Side-chain changes in an antibody Fv modelled against a Rib/alpha-like domain

The target is a Rib/alpha-like domain-containing protein from Bacilli.

Target sequence: TPNVEDETVDFGGKVDLTDNVTNLGDLPSGTTVTDVTKTPIDTTQPGDYTGTIEVTYPDGSKETIDVPVHVVDNR

Starting Fv, numbered sequentially along each chain: VH: EVQLVESGGGLVQPGGSLRLSCAASGFTVSNALISWVRQAPGKGLEWVASIYLKEGEIDYADSVKGRFTISADTSKNTAYLQMNSLRAEDTAVYYCARVKLSRRTFTLWGQGTLVTVSS VL: DIQMTQSPSSLSASVGDRVTITCRASQDIYGRLAWYQQKPGKAPKLLIYSASYLKSGVPSRFSGSGSGTDFTLTISSLQPEDFATYYCQQTLDLPWTFGQGTKVEIK

The predicted pose of the binder on its target:
């Protein structure tokens, strides 16, 4: 079962959620993670957003997980 | 098992060359910002070079520009640091690390590989 | 380049002590500061990002604060496993630069 941590991004920063899975080492060998967020998050607008990742297991099965994204107002 | 494993360190004479490898497991190098960070014996940390294939970005510290080349081979899921014209001051443990883009911090590190440049 | 200066270079402390380490940037870095812990023979480990945010899995006795050019790492009650060298890093601009380190030793 994948566990995700919230993403906190500095103002104007880039977002890539592929390393927000905190227990990836406990998942089956060969598991991969991709960032499948459809609407890019505007990191020049502070606030709370939702990103999405897709976890692909070695047997080809997949699941999607929402990742809370917090854009910090630290300009 | 998410990890980075460096190899290729060793003893080399000044003016020599060495190629370091950084093998990635548990994620693809093509989607990651990979950096080399070095630490001279008993000293602090120095960022050396970064590669981010997804956006075609490569950056070098001024101290290594023109002598070092960072690259990646996606078929082997491995990043490389080609070090030419080595100097005594390049002596260090070389770490590869993955950078968290949102914060530009080094969140995953390898074990390091020692490069010694000595006559 | 943004220069990072840590203070002190070393300190001696006892288990249970409150430890404070400071880091000064040569220009405003807008809270873009990380703290790392490094034990001998090991790679650094991220503790704090964006000045005050605790990395997942890091004990709550670690905290960070500061703004502008002045930043502080605090260990509220030092534990035996906290004897290490600590580095700050500015994360604003390339070249990413680190402080020279603060070694925390057992008294």
């Amino acid at each position: 079962t994948p566990n995700v941590e919230d993403e906190t991004v500095d103002f104007g920063g880039k977002v890539d959620l592929t390393d927000n899975v905190t227990n990836l080492g406990d998942l089956p060998s060969g598991t991969t993670v991709t960032d499948v967020t459809k609407t890019p998050i505007d990191t020049t607008q502070p606030g709370d957003y939702t990103g999405t990742i897709e976890v692909t297991y070695p047997d080809g099965s997949k699941e999607t997980i929402d990742v809370p994204v917090h854009v910090v107002d630290n300009r | 098992e998410v990890q980075l494993v460096e190899s290729g360190g060793g003893l080399v004479q000044p003016g020599g060359s060495l190629r370091l490898s950084c093998a990635a497991s548990g994620f693809t190098v093509s989607n990651a910002l990979i950096s080399w960070v070095r630490q001279a014996p008993g000293k602090g940390l120095e960022w050396v070079a970064s590669i981010y294939l997804k956006e075609g970005e490569i950056d070098y510290a001024d101290s290594v520009k023109g002598r070092f080349t960072i690259s990646a081979d996606t078929s082997k899921n491995t990043a490389y640091l080609q070090m030419n014209s080595l100097r005594a001051e390049d002596t260090a443990v070389y770490y590869c690390a993955r950078v968290k883009l949102s914060r530009r911090t080094f969140t995953l590190w390898g074990q390091g590989t020692l490069v010694t440049v000595s006559s | 380049d943004i220069q990072m200066t840590q203070s002190p270079s070393s300190l001696s402390a006892s288990v249970g002590d409150r430890v404070t380490i400071t880091c000064r940037a040569s220009q405003d870095i807008y809270g873009r500061l990380a703290w790392y812990q490094q034990k001998p023979g090991k790679a650094p480990k991220l503790l704090i990002y964006s000045a005050s945010y605790l990395k997942s899995g890091v004990p709550s006795r670690f905290s960070g604060s500061g703004s502008g050019t002045d930043f502080t790492l605090t260990i509220s009650s030092l534990q035996p496993e906290d004897f290490a060298t600590y580095y700050c890093q500015q994360t604003l601009d390339l070249p990413w630069t680190f402080g020279q380190g603060t070694k925390v030793e057992i008294k």

All structures and binding effects here are model predictions, and experiments might show something different.

The first design changes VL arginine 32 to serine. In the starting Fv, which serves as the baseline, this CDR-L1 arginine rests against the target's Asp10 and hydrogen bonds to its Asn74 and the backbone of its Phe11. The variant is predicted to be a severely compromised binder. No reliable complex emerges, probably because serine is too short to span these partners, and the change is dropped.

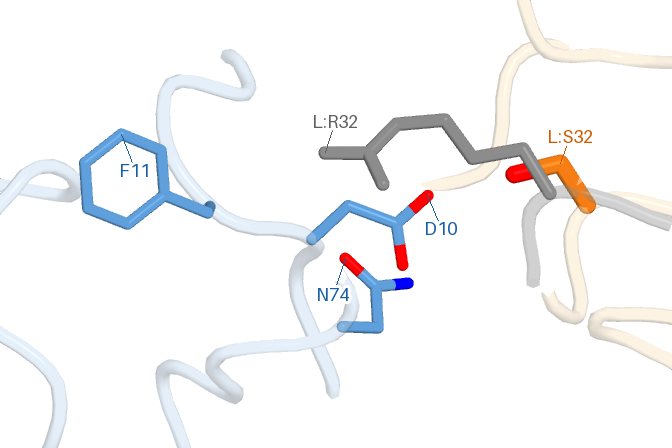
VL arginine 32 to serine, with the old side chain in gray, the new one in orange, and target Asp10, Phe11 and Asn74 in blue. Only one of the repeated predictions is pictured each time, with dashes for its possible hydrogen bonds; the text follows the consensus of the predictions, so the two can differ.

Changing VH arginine 104 to asparagine alters a CDR-H3 residue that has no consistent contact with the target. The predicted binding outlook is positive, and this design becomes the baseline. Asparagine makes no lasting contact either, so the interface does not explain the gain, although an effect on loop shape is possible.

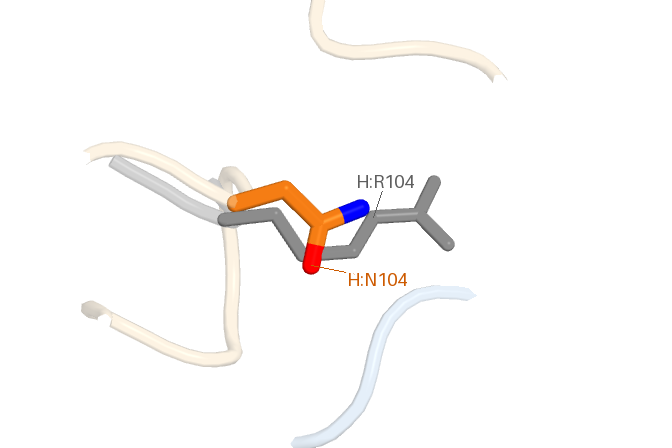
VH arginine 104 to asparagine, with no target residue near enough to draw.

The next design pairs VH serine 102 to leucine with VL arginine 32 to glutamine. The CDR-H3 serine hydrogen bonds to target Glu7, lies against Val9 and pairs its backbone with Asp10 and Lys14, while the arginine meets target Asp10 and Phe11. The computed outcome is a large loss of binding, with no dependable pose. Leucine may crowd a snug polar site, and glutamine lacks arginine's charge and reach, but their effects cannot be separated.

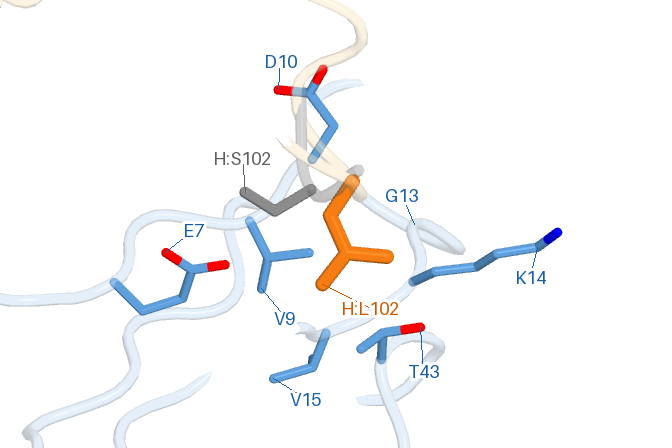
VH serine 102 to leucine, overlaid on the baseline pose, with target Glu7, Val9, Asp10, Gly13, Lys14, Val15 and Thr43.

VH tyrosine 52 to tryptophan is combined with VL tyrosine 49 to asparagine. The first tyrosine, in CDR-H2, only grazes target Lys14; the second, in the framework, lies against target Thr8. Modelled engagement of the target wanes. Tryptophan settles against Lys14, but VH Glu55 loses its salt bridge to that lysine. Asparagine makes no stable contact, and VL Ser50 and VL Tyr53 release target Asp10 and Thr8. These losses apparently outweigh a few gains elsewhere, and neither change is kept.

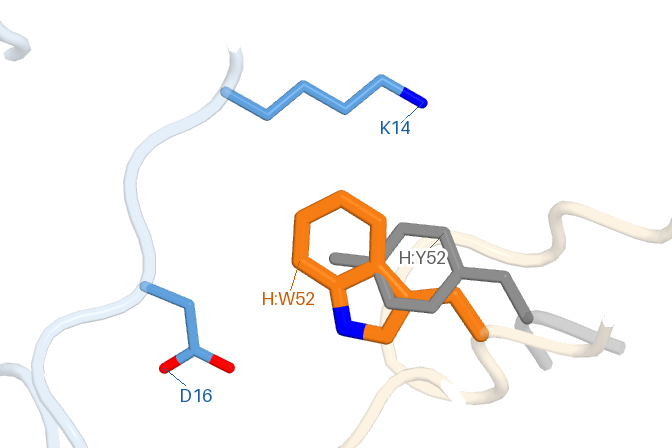
VH tyrosine 52 to tryptophan, with target Lys14 and Asp16.

VH arginine 103 to lysine replaces a CDR-H3 residue that forms a salt bridge with target Glu7 and a hydrogen bond to the Thr8 backbone. Predicted binding comes out much weaker than for the baseline. The complex cannot be placed with confidence, so preserving the positive charge is evidently not sufficient here.

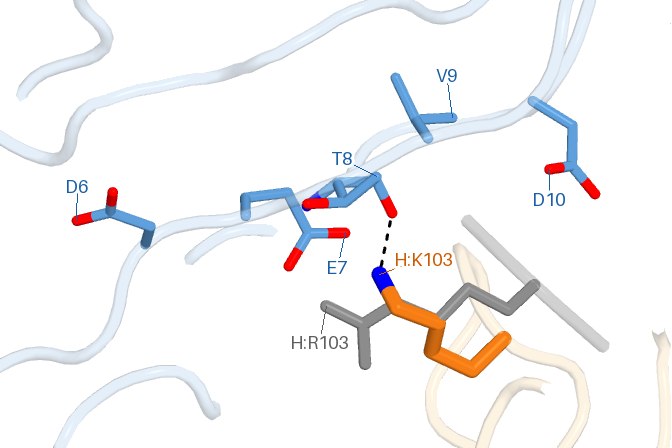
VH arginine 103 to lysine, with target Asp6 through Asp10.

VL tyrosine 30 to leucine removes a CDR-L1 ring that leans on target Arg75. The variant is predicted to bind about as well, and the baseline stands. Leucine leans on the same arginine, suggesting that this contact needs neither a ring nor a hydroxyl.

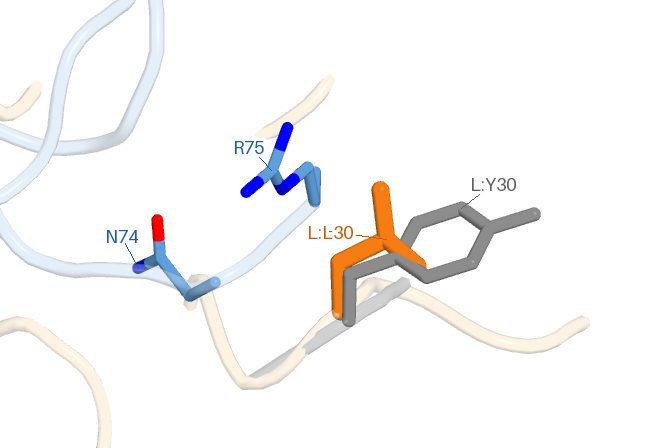
VL tyrosine 30 to leucine, with target Asn74 and Arg75.

VL tyrosine 49 to arginine revisits the framework ring beside target Thr8. In the model, this variant behaves as a greatly impaired binder and finds no convincing pose. Although the target is acidic nearby, a flexible, charged chain is probably a poor substitute for the flat surface that tyrosine offers.

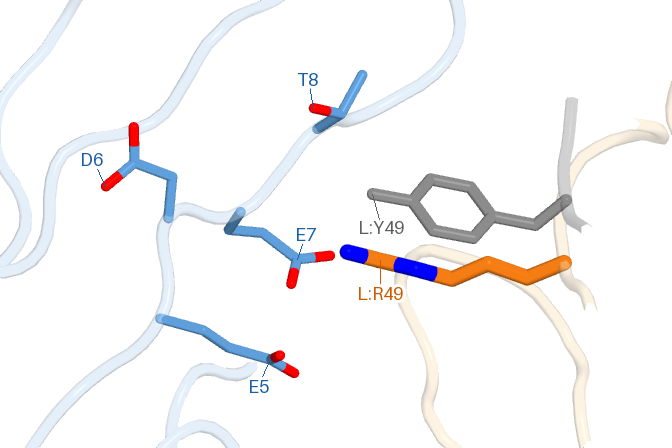
VL tyrosine 49 to arginine, with target Glu5 through Thr8.

VH arginine 103 to valine gives up the side chain that bonds to target Glu7 and the Thr8 backbone. The computed outlook for binding is favorable, and this becomes the baseline. Valine sits against target Asp10, and VL Tyr49 gains a hydrogen bond to Thr8. The salt bridge thus appears dispensable. Since lysine fares badly, a compact branched residue may simply fit better than a long charged one.

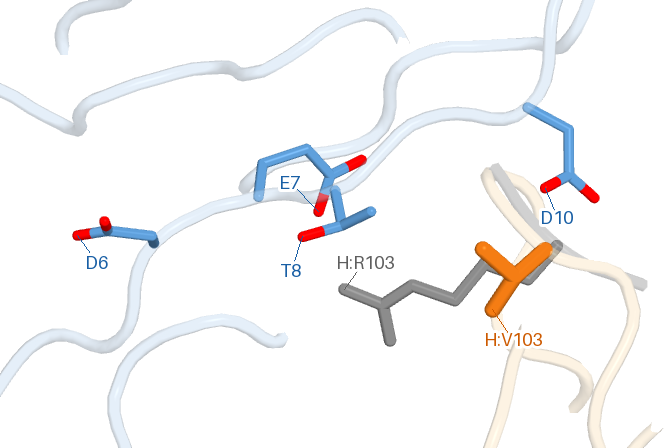
VH arginine 103 to valine, with target Asp6, Glu7, Thr8 and Asp10.

VH asparagine 31 to lysine accompanies VL tyrosine 53 to arginine. The CDR-H1 asparagine just brushes target Asp16, and the CDR-L2 tyrosine contacts target Thr8. The predicted outcome is a gain in binding, and both changes enter the baseline. Each new residue keeps its predecessor's contact, and VH Val103 now meets Thr8. VL Arg32 gains a salt bridge to target Asp10 and a hydrogen bond to Asn74 but releases Phe11, while VL Tyr49 and VL Ser50 lose hydrogen bonds. Added positive charge plausibly suits this acidic target, though neither change can be credited alone.

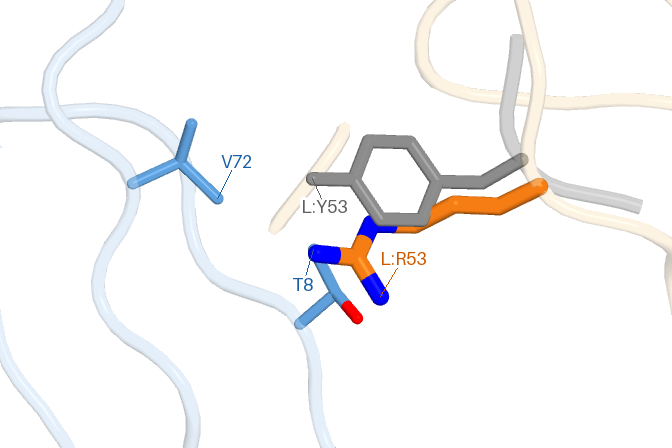
VL tyrosine 53 to arginine, with target Thr8 and Val72.

Another design joins VH lysine 100 to tyrosine with VL tyrosine 30 to glutamine. The CDR-H3 lysine forms salt bridges with target Glu7 and Asp19 and hydrogen bonds to Asn20 and the Asp16 backbone; the tyrosine rests on target Asn74 and Arg75. Predicted engagement falls sharply, leaving no trustworthy pose. Removing a positive charge from between two carboxylates is the likelier cause, given that VL position 30 tolerates leucine.

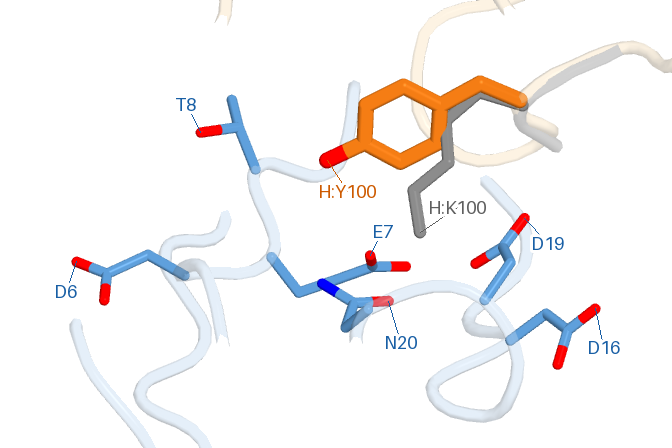
VH lysine 100 to tyrosine, overlaid on the baseline pose, with target Asp6, Glu7, Thr8, Asp16, Asp19 and Asn20.

VH lysine 100 to asparagine and VL arginine 32 to threonine together replace the residues that bridge to target Glu7 and Asp19 and to target Asp10, respectively. Computed binding comes out far below the baseline. The pose is unresolved, presumably because short, neutral side chains cannot restore those salt bridges.

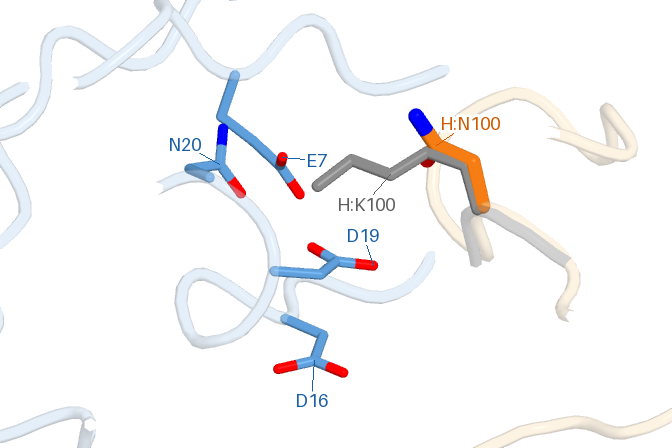
VH lysine 100 to asparagine, overlaid on the baseline pose, with target Glu7, Asp16, Asp19 and Asn20.

The same two partners of the target's carboxylates are then changed differently, VH lysine 100 to threonine and VL arginine 32 to aspartate. This variant is expected to bind much worse, and again no pose is credible. Besides removing both positive charges, it would set a negative one near target Asp10, where repulsion is likely.

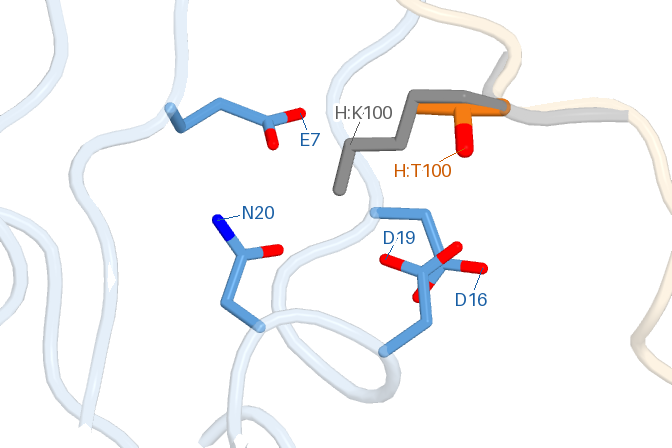
VH lysine 100 to threonine, overlaid on the baseline pose, with target Glu7, Asp16, Asp19 and Asn20.

VL tyrosine 30 to phenylalanine takes the hydroxyl off the ring adjoining target Asn74 and Arg75. The variant is modelled as a binder equivalent to the baseline and is not adopted. Phenylalanine retains only the Arg75 contact, so touching Asn74 from this position seems to add little.

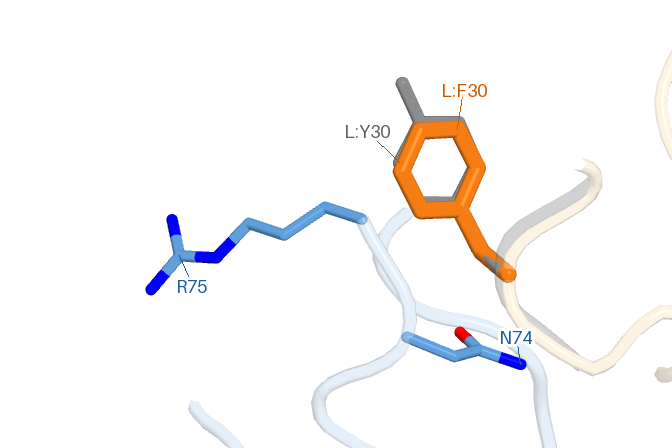
VL tyrosine 30 to phenylalanine, with target Asn74 and Arg75.

VH serine 102 to aspartate is tested with VL serine 56 to threonine. The VH serine nestles along the target from Glu7 to Asp10, hydrogen bonding to Glu7, whereas the CDR-L2 serine scarcely reaches target Glu5 and Thr22. The predicted outlook is strongly negative. Threonine gains a hydrogen bond to Glu5, and aspartate adds contacts with target Val15 and Asp16, but its carboxylate lies close to that of Glu7. This repulsion probably outweighs the extra contacts.

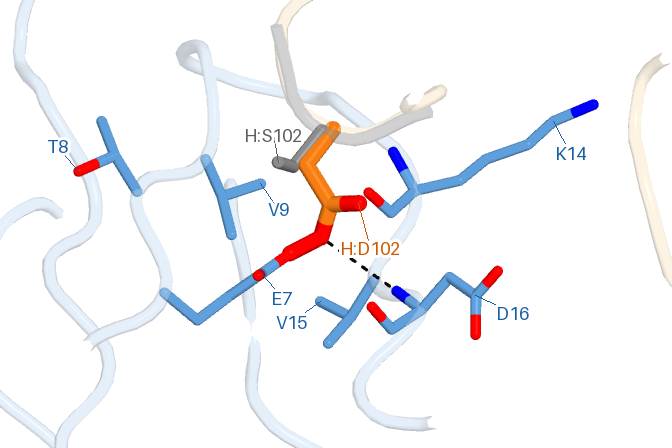
VH serine 102 to aspartate, with target Glu7, Thr8, Val9, Lys14, Val15 and Asp16.

VH serine 102 to tryptophan and VL tyrosine 49 to leucine change two residues that both contact target Thr8, the serine also bonding to Glu7 and Asp10. The modelled result is a large loss of binding. Leucine still touches Thr8, but tryptophan abandons the serine's contacts and lies against target Lys14, which loses its salt bridges to VH Glu55 and VH Glu57. VH Val2 also leaves target Leu24. Despite some new VL contacts, the bulky ring seems to force a poorer arrangement.

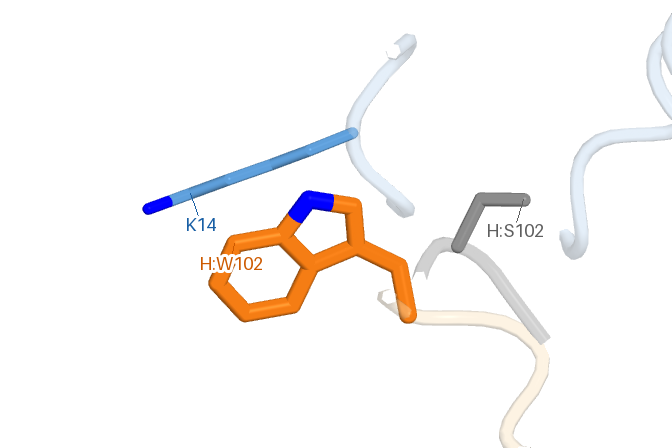
VH serine 102 to tryptophan, with the earlier binder overlaid on the new pose beside target Lys14.

VH serine 102 to arginine, made alone, replaces the small residue fitted against target Glu7 and Val9. Computed engagement weakens greatly, and no secure pose remains. Even a charge complementary to Glu7 does not compensate, which suggests that this site has room only for a small side chain.

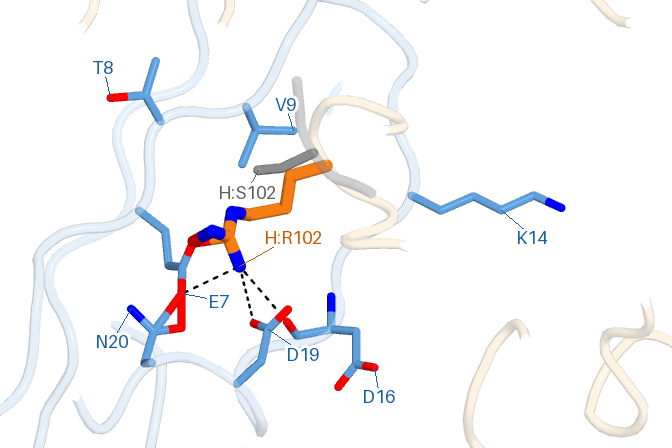
VH serine 102 to arginine, with target Glu7, Thr8, Val9, Lys14, Asp16, Asp19 and Asn20.

VL tyrosine 30 to histidine puts a smaller, polar ring in place of the one touching target Asn74 and Arg75. Predicted binding comes out about equal to the baseline, which is retained. Histidine contacts Arg75 and hydrogen bonds to its backbone, perhaps gaining little because water competes for bonds at the end of the target chain.

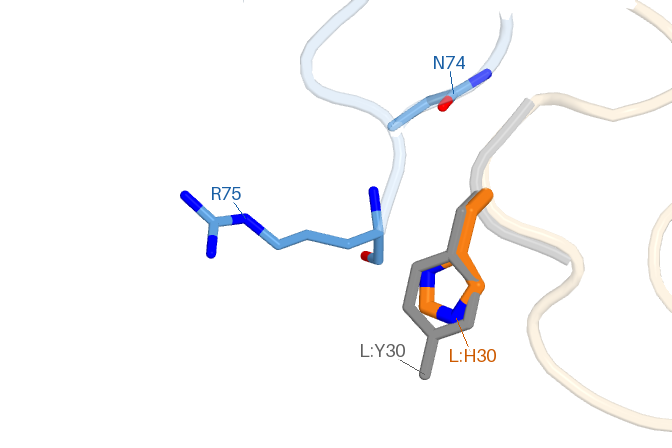
VL tyrosine 30 to histidine, with target Asn74 and Arg75.

VH lysine 31 to threonine is paired with VH leucine 101 to arginine. The lysine lightly touches target Asp16, and the CDR-H3 leucine covers target Lys14 and Asp16. The variant is predicted to bind worse. Threonine remains a marginal contact and VH Glu55 moves against Lys14, while arginine keeps Lys14 but loses Asp16. A positive charge beside Lys14 may be unfavorable, although the loss of the VH lysine could also contribute.

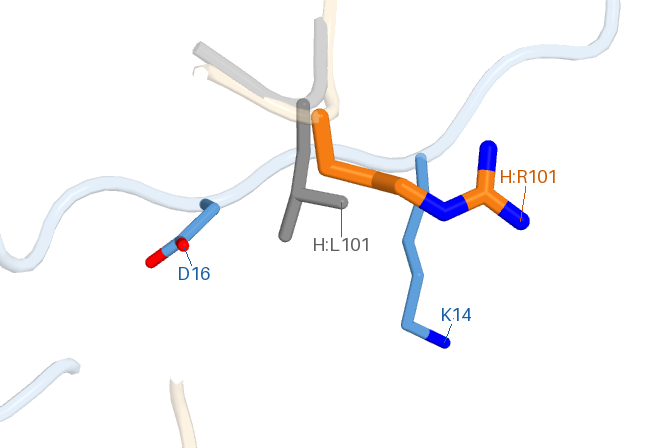
VH leucine 101 to arginine, with target Lys14 and Asp16.

The best design overall carries VH asparagine 31 to lysine, VH arginine 103 to valine, VH arginine 104 to asparagine and VL tyrosine 53 to arginine. It is predicted to bind far better than the starting Fv, with a confidently modelled interface.

Final Fv: VH: EVQLVESGGGLVQPGGSLRLSCAASGFTVSKALISWVRQAPGKGLEWVASIYLKEGEIDYADSVKGRFTISADTSKNTAYLQMNSLRAEDTAVYYCARVKLSVNTFTLWGQGTLVTVSS VL: DIQMTQSPSSLSASVGDRVTITCRASQDIYGRLAWYQQKPGKAPKLLIYSASRLKSGVPSRFSGSGSGTDFTLTISSLQPEDFATYYCQQTLDLPWTFGQGTKVEIK

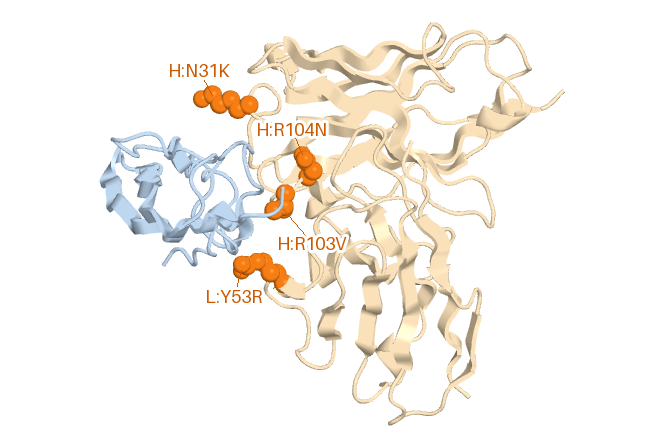
The final complex, with the target in pale blue, the binder in pale orange and the side chains that differ from the start as orange spheres.

For this target, the predictions favor long, positive side chains at VH 100, between target Glu7 and Asp19, and at VL 32, against target Asp10 and Asn74, although VH Lys100 is never changed alone. They favor a small hydrogen-bonding serine at VH 102, compact valine at VH 103 and tyrosine at VL 49, all bordering target Thr8. Target Lys14 appears well served by acidic VH Glu55 and VH Glu57 and nonpolar VH Leu101. Asparagine is preferred to arginine at VH 104, and VH Lys31 and VL Arg53 help as a pair, while VL 30 accepts several medium or large side chains.

The predictions argue against shortening or neutralizing VH Lys100 and VL Arg32, placing bulk or negative charge at VH 102, and disturbing the salt bridges to target Lys14. Nor do they favor positive charge everywhere on this acidic surface, since arginine at VL 49 or VH 102 and lysine at VH 103 each sharply reduce modelled binding.